# Helical minibinder variants against a Lewinellaceae regulator

A tryptophan, the only one in its chain, marks the site examined on a predicted transcriptional regulator from Lewinellaceae. The site is mostly helical, and the binder was an 86-residue miniprotein. All structures and binding effects described here were computed and would need to be confirmed by experiment.

Target sequence: MSKDKNTQPTASELAVLQLLWERGPLSVKEIHEELSKERDVVYTTVLKTMQVMFERGFLSRESQGRKHIYAAAIAREDTQNSLLDTFIDKAFGGSAKELAMRALGNYKTSQSDIDDLKALIDKLENKQK

Starting binder: GYAEELAALRELLEDRGIALLAFIVIAPKMDERAFRAADRQMRRDLKELRKKARKSGDEELALLAQLLSAIFERQSAKERRRLAAQ

In silico complex, binder last:
């Protein structure tokens, strides 16, 4: 099957992954508490989301008594690189060099800064790591 | 209209992506005061972008806004750790 599009997390799934990458393993209750600080979200929706994420291979889980403790099962780097490629394609037509030149045109930057930004953009376009 | 709102949101997302790329390159060279000011401003701007993207109902734009926030938080944490070690 097409793995690039069908394996990308939704915005809600990415928010869950970010919490787990930053905080380590958490329960559904803990994830729901953190998400509720920024948005209205129902507990059962979070539960369903995390169960689907487990089934898709995005999360792992272990039982701790009567509850599950979830951890991210995919690497932050792999996920972010895939989504950055999507961002570049959707927002800038896939032209990372044009994006870099537009960004640098607005700043006083050295040639070293230009080279660093160009290298960063090239890395993101190539999905390395 | 809705189409105009989405077009404006996409332009805002592009602007924030450009600002984030500049932040990634320049932040390692900032002193602590300059960094904290830039960090606060970027954090506010990305929060506003996420809110607008969620309200738009467009899942792709919501995902892209969340992506920019994730990249920013990783870079911000890296720079805070660097400054704390000095």
């Amino acid at each position: 099957m097409s793995k690039d599009k069908n394996t990308q997390p939704t915005a809600s799934e990415l928010a869950v992954l970010q919490l787990l990458w930053e905080r380590g393993p958490l329960s559904v209750k803990e994830i729901h508490e953190e998400l509720s600080k920024e948005r209205d979200v129902v507990y059962t929706t979070v539960l369903k989301t995390m169960q689907v994420m487990f089934e898709r291979g995005f999360l792992s889980r272990e039982s701790q008594g009567r509850k599950h403790i979830y951890a991210a099962a995919i690497a932050r780097e792999d996920t972010q690189n895939s989504l950055l490629d999507t961002f570049i394609d959707k927002a800038f037509g896939g032209s990372a060099k044009e994006l870099a030149m537009r960004a640098l045109g607005n700043y006083k930057t050295s040639q070293s800064d230009i080279d660093d930004l160009k290298a960063l953009i090239d890395k993101l376009e190539n999905k390395q790591k | 209209g809705y189409a105009e709102e989405l077009a404006a949101l996409r332009e805002l997302l592009e602007d924030r992506g450009i600002a984030l790329l500049a932040f990634i390159v320049i932040a390692p060279k900032m002193d602590e005061r300059a960094f904290r000011a830039a960090d606060r401003q970027m954090r506010r701007d990305l929060k506003e972008l996420r809110k607008k993207a969620r309200k738009s109902g467009d899942e792709e734009l919501a995902l892209l806004a969340q992506l920019l926030s994730a990249i920013f938080e990783r870079q911000s944490a890296k720079e805070r750790r660097r400054l704390a070690a000095q």

Each round applied two mutations to the current lead, the best binder up to that point.

## Round 1

L63I and Q66M altered helix 3 of the starting binder, which had no reliably modelled pose. Following these mutations, the binder was predicted to bind more weakly. Its placement remained uncertain, so contacts offered no explanation, and the starting design was kept.

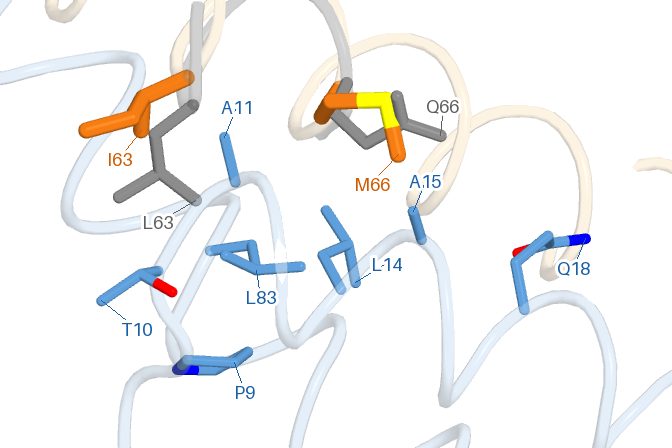
L63I and Q66M near target A11, L14 and Q18, with old side chains gray, new ones orange and target residues blue. These views use one predicted model apiece and draw its polar contacts as dashes; only those that persist from model to model count as bonds in the text.

## Round 2

L64F and R74S changed two other helix 3 residues without assignable contacts. Predicted binding was far stronger, and this variant became the current lead. In a now defined pose, F64 lay against target T86, F87 and K90, while S74 grazed target R76. The ring may have anchored the helix, and removing an arginine near R76 may have relieved repulsion; neither effect was isolated.

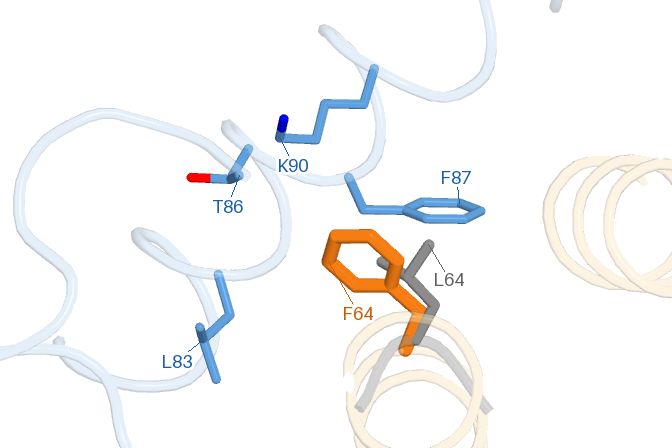
L64F with target L83, T86, F87 and K90.

## Round 3

A22E replaced a helix 1 alanine touching target Y107, and E59T a helix 3 glutamate that met target T10 and hydrogen-bonded to the A11 backbone. The variant's computed affinity decreased, and it was discarded. Binder E22 still reached Y107, but T59 made no lasting contact, perhaps because threonine was too short to reach that backbone.

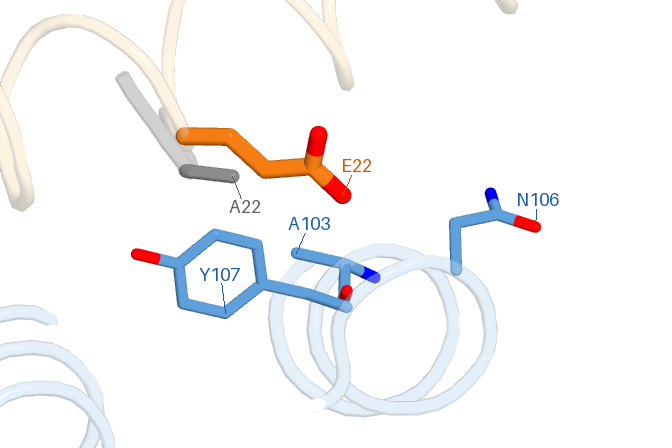
A22E beside target A103, N106 and Y107.

## Round 4

L21S and L68I replaced leucines resting on target L120 and F87, respectively. The pair was predicted to impair binding severely and was dropped. S21 only brushed target L117, I68 lost steady contact, and the pose shifted, separating binder I18 from target F92. Weakened hydrophobic packing on both helices 1 and 3 was the likely cause.

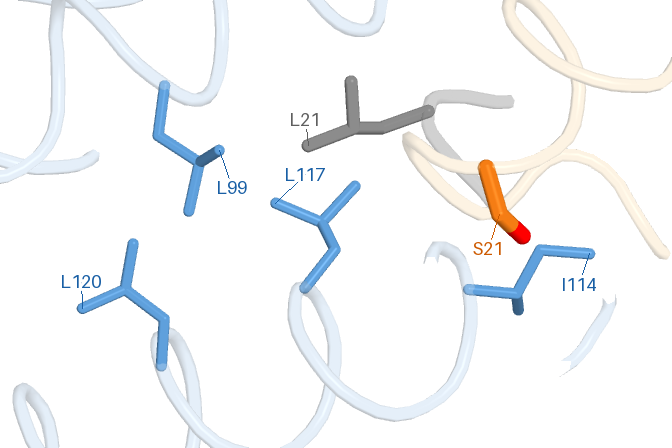
L21S with target L99, L117 and L120.

## Round 5

L21H and V25M changed helix 1 residues touching target L120 and L117, respectively. The resulting binder was expected to bind far more weakly and was set aside. M25 retained its partner, but H21 met target R102 and A103 instead, while binder I18 and L68 lost their phenylalanine contacts. Polar histidine probably suited the leucine-rich patch poorly.

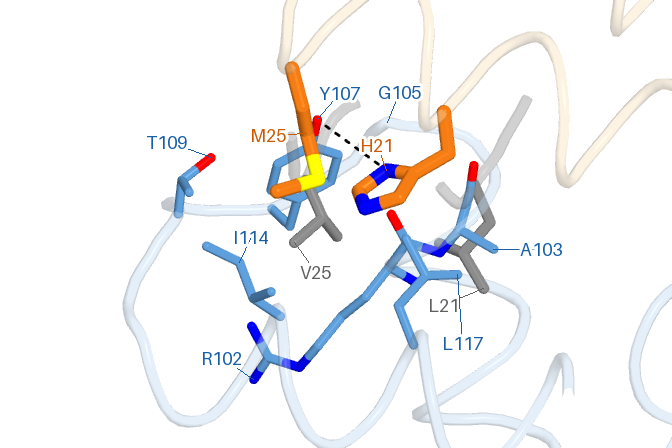
L21H and V25M near target R102, A103 and L117.

## Round 6

E14I replaced a helix 1 glutamate against target A91; Q66Y replaced a glutamine that touched target L14 and A15 and hydrogen-bonded to Q18. Modelled binding was far weaker, leaving the current lead unchanged. No dependable pose emerged, so crowding by the larger tyrosine remained only a possibility.

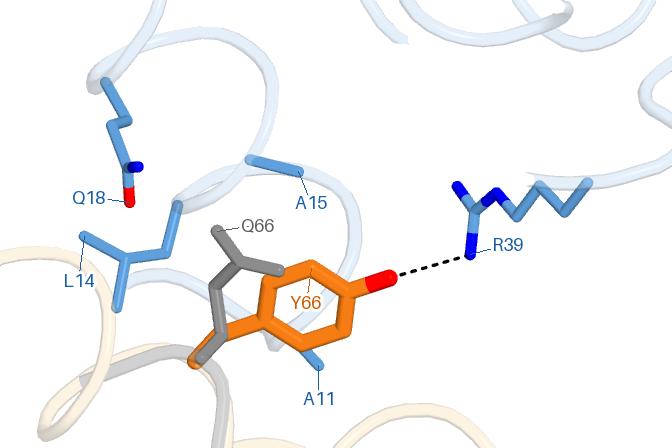
Q66Y with target L14, A15 and Q18.

## Round 7

E60D shortened a helix 3 glutamate salt-bridged to target K90, and F64W enlarged the ring against target T86, F87 and K90. Predicted affinity decreased, and neither mutation was kept. D60 had no stable partner, and W64 met target L83 instead. Aspartate may have lacked the reach, and tryptophan the fit, of the residues they replaced.

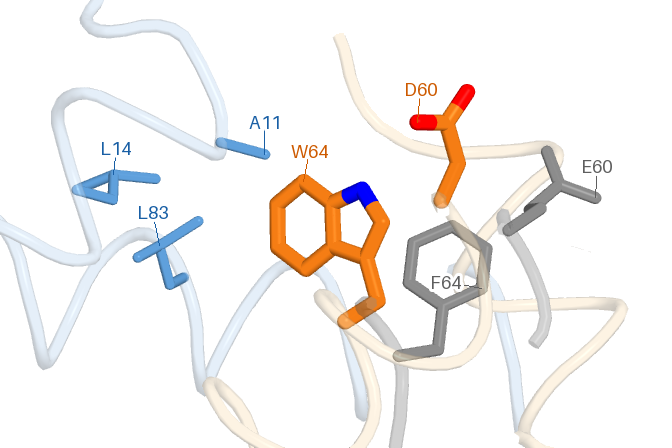
F64W and E60D with target A11, L14 and L83, the old binder superimposed on the new pose.

## Round 8

I18A trimmed a helix 1 residue contacting target F92 and L99, while A62M extended one that skimmed target A11. The calculations indicated impaired binding, and the current lead stood. A18 lay against target R102 and A103, M62 settled on A11, and binder E59 lost its backbone hydrogen bond. The added packing apparently failed to offset these losses.

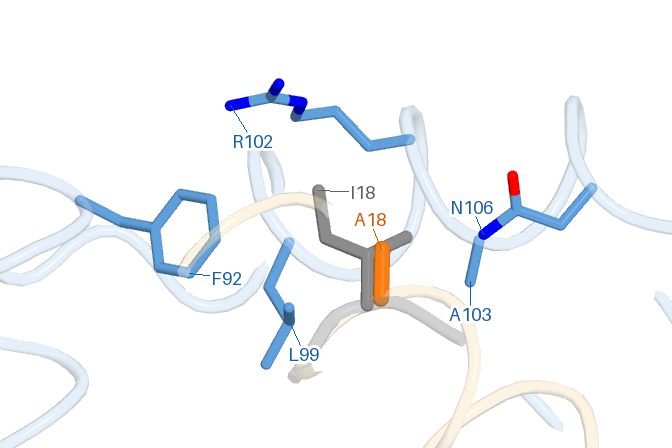
I18A among target F92, L99, R102 and A103.

## Round 9

R54D reversed a helix 2 charge beside target R39, and Q66H replaced the glutamine contacting target L14, A15 and Q18. This binder was predicted to bind more weakly and was not retained. D54 formed a salt bridge with R39, but H66 touched only target A11, and binder L63 and L67 lost contacts. Looser seating of helix 3 plausibly outweighed the new charge pair.

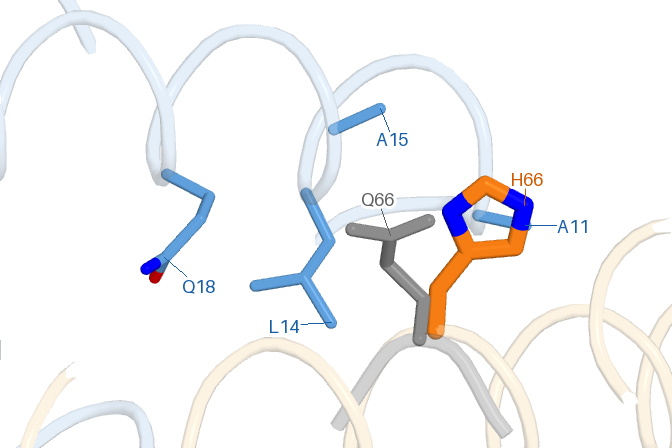
Q66H near target A11, L14, A15 and Q18.

## Round 10

L67H changed a helix 3 leucine against target Q80 and L83, and I71V an isoleucine against target L84. Computed binding was far weaker, and the pair was rejected. The binder could not be placed reliably. Burying a polar histidine may have been costly, although the smaller valine could also have contributed.

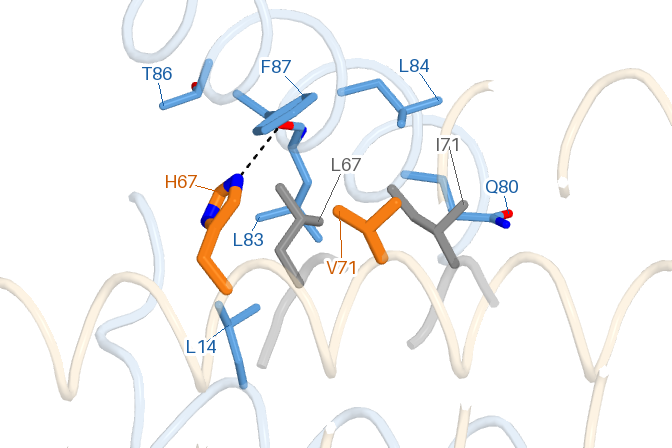
L67H and I71V with target Q80, L83 and L84.

## Round 11

I18K replaced the isoleucine on target F92 and L99, and L63M the leucine on target A11, L14 and L83. The variant's predicted affinity fell sharply, so the current lead remained. K18 kept only F92, and M63 lost L14. Placing a charge against a hydrophobic patch seemed the likelier liability.

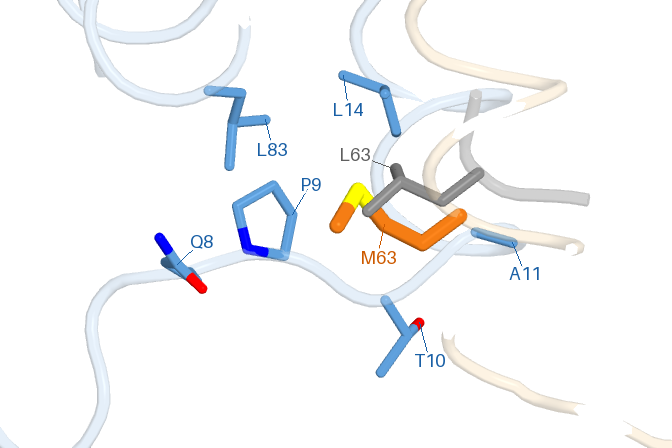
L63M beside target A11, L14 and L83.

## Round 12

I18A and L67G cut back side chains resting on target F92 and L99, and on Q80 and L83, respectively. Together they were predicted to impair binding greatly and were discarded. A18 reached only target A103, while G67 scarcely met target L14 and L83. Both removed nonpolar bulk, and glycine may also have destabilized helix 3.

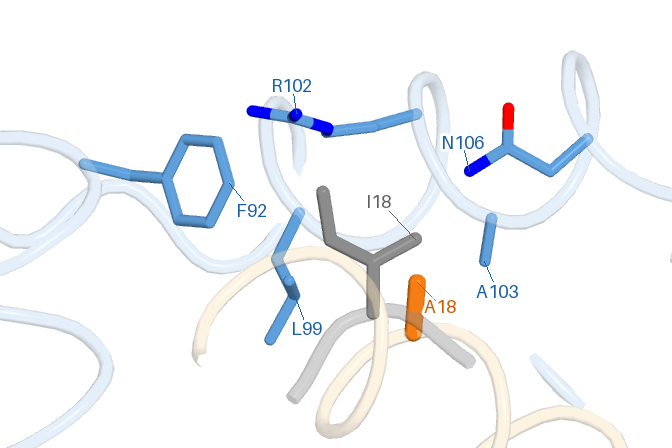
I18A with target F92, L99 and A103.

## Round 13

L13G and F64Q replaced residues converging on target F87 from helices 1 and 3; F64 also touched target T86 and K90. Expected binding was far weaker, and neither was kept. No trustworthy pose remained, consistent with a need for hydrophobic cover over F87.

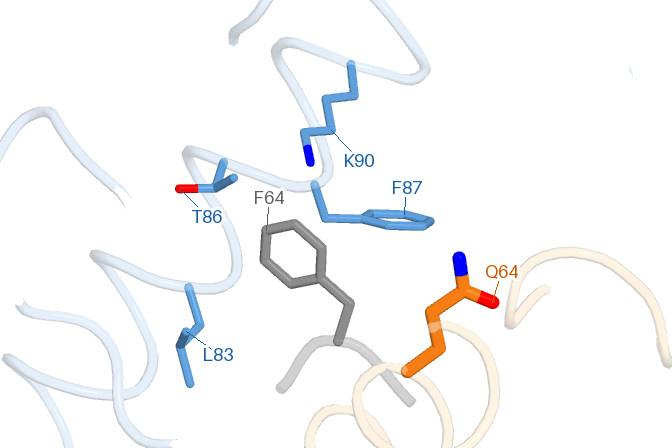
F64Q near target T86, F87 and K90.

## Round 14

I18S changed the isoleucine on target F92 and L99, and A22I the alanine on target Y107. Following these mutations, modelled binding weakened, and the current lead was retained. S18 made only glancing contacts, whereas I22 spanned target A103 and Y107. Lost packing at binder position 18 probably exceeded any gain at 22.

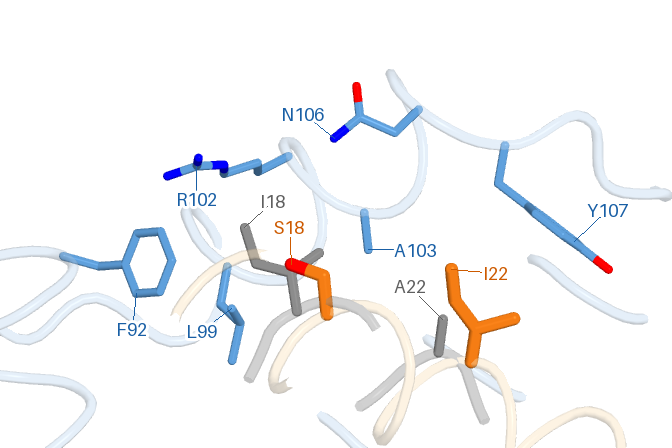
I18S and A22I with target F92, L99, A103 and Y107.

## Round 15

E14K and I26R altered helix 1 residues touching target A91 and Y107, respectively. Predicted binding was stronger, and both entered the current lead. K14 lay across target A91 and F92, despite the nearby positive charge of R102. Binder R26 hydrogen-bonded to the target K108 backbone and salt-bridged to D113, while binder K29 gained hydrogen bonds to target S112. This polar network may have secured the helix end, though K14 could share the credit.

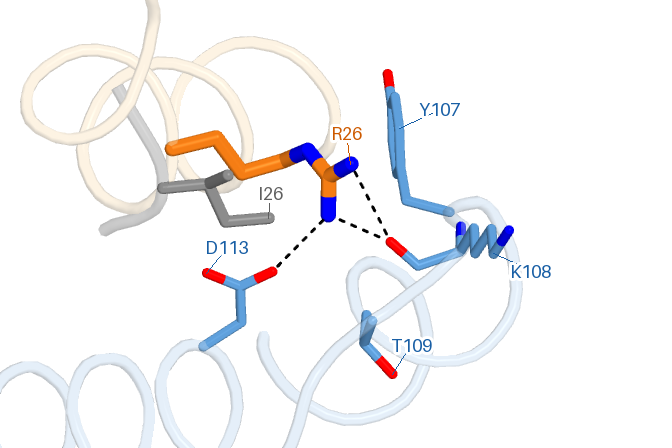
I26R beside target Y107, K108 and D113.

## Round 16

K14I replaced the lysine on target A91 and F92, and Q66Y the glutamine contacting target A11, L14, A15 and Q18. Computed affinity decreased, and the variant was dropped. I14 kept only A91, and Y66 touched Q18 without the hydrogen bond. The pose shifted, drawing binder I18 away from target L99, R102 and A103, possibly to accommodate the tyrosine.

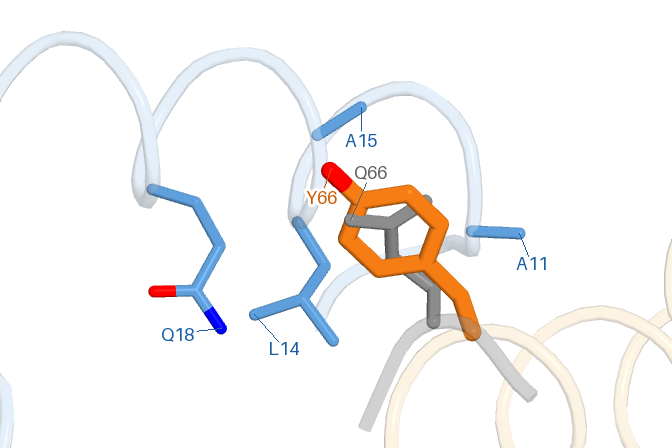
Q66Y among target A11, L14, A15 and Q18.

## Round 17

A22M and A70S replaced alanines against target Y107 and Q18, respectively. The pair was predicted to improve binding and was carried forward. M22 covered target A103 and Y107, S70 hydrogen-bonded to target Q18 and Q80, and binder S74 also bonded to Q80. Fuller nonpolar packing and hydroxyl partners for the glutamines could both have helped.

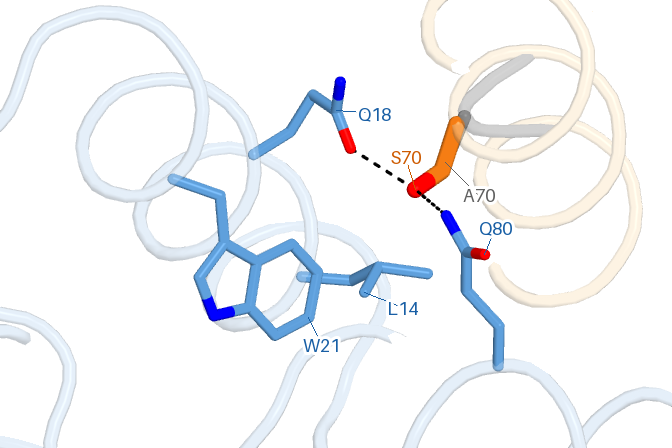
A70S with target Q18, W21 and Q80.

## Round 18

E60Y replaced the glutamate paired with target K90, and L67I the leucine on target L83. This binder was expected to bind far more weakly and was rejected. Y60 found no steady partner, I67 touched target L14 and L83, and binder L21 left target L120. The lost salt bridge and repacking around the β-branched isoleucine were plausible causes.

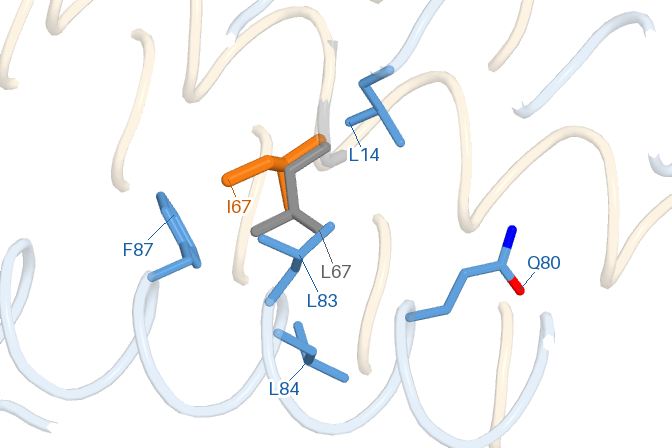
L67I near target L14, Q80 and L83.

## The resulting design

The best design came from round 17 and carried E14K, A22M, I26R, L64F, A70S and R74S. It had a confidently modelled interface and far better predicted binding than the start.

Final binder: GYAEELAALRELLKDRGIALLMFIVRAPKMDERAFRAADRQMRRDLKELRKKARKSGDEELALFAQLLSSIFESQSAKERRRLAAQ

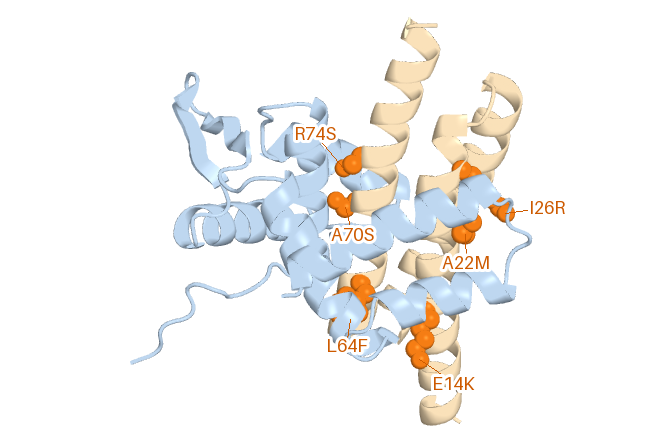
The final complex, with the target pale blue, the binder pale orange and side chains differing from the start as orange spheres.

## What the predictions favored

The predictions favored a hydrophobic face shared by two binder helices. On helix 1, I18 covered target F92 and L99, L21 and V25 met the patch around target L117, and M22 lay on target A103 and Y107. On helix 3, L63 and L67 rested on target L83, while F64 and L68 joined binder L13 around target F87.

Around this face, the favored binder residues were polar and long enough to reach their partners: glutamates at 59 and 60 for the target A11 backbone and K90, and basic residues at 26 and 29 for target D113. Small serines at binder positions 70 and 74 suited target Q80, and variants with glutamine at 66 outranked those with a ring there.

Because mutations came in pairs, these individual preferences remained inferences. The predictions argued against small or polar residues at binder positions 13, 18, 21, 64 and 67, and against sacrificing either glutamate. Even the conservative F64W, L67I and L68I occurred only in variants with weaker predicted binding, suggesting that this target rewards side-chain shape as well as hydrophobicity.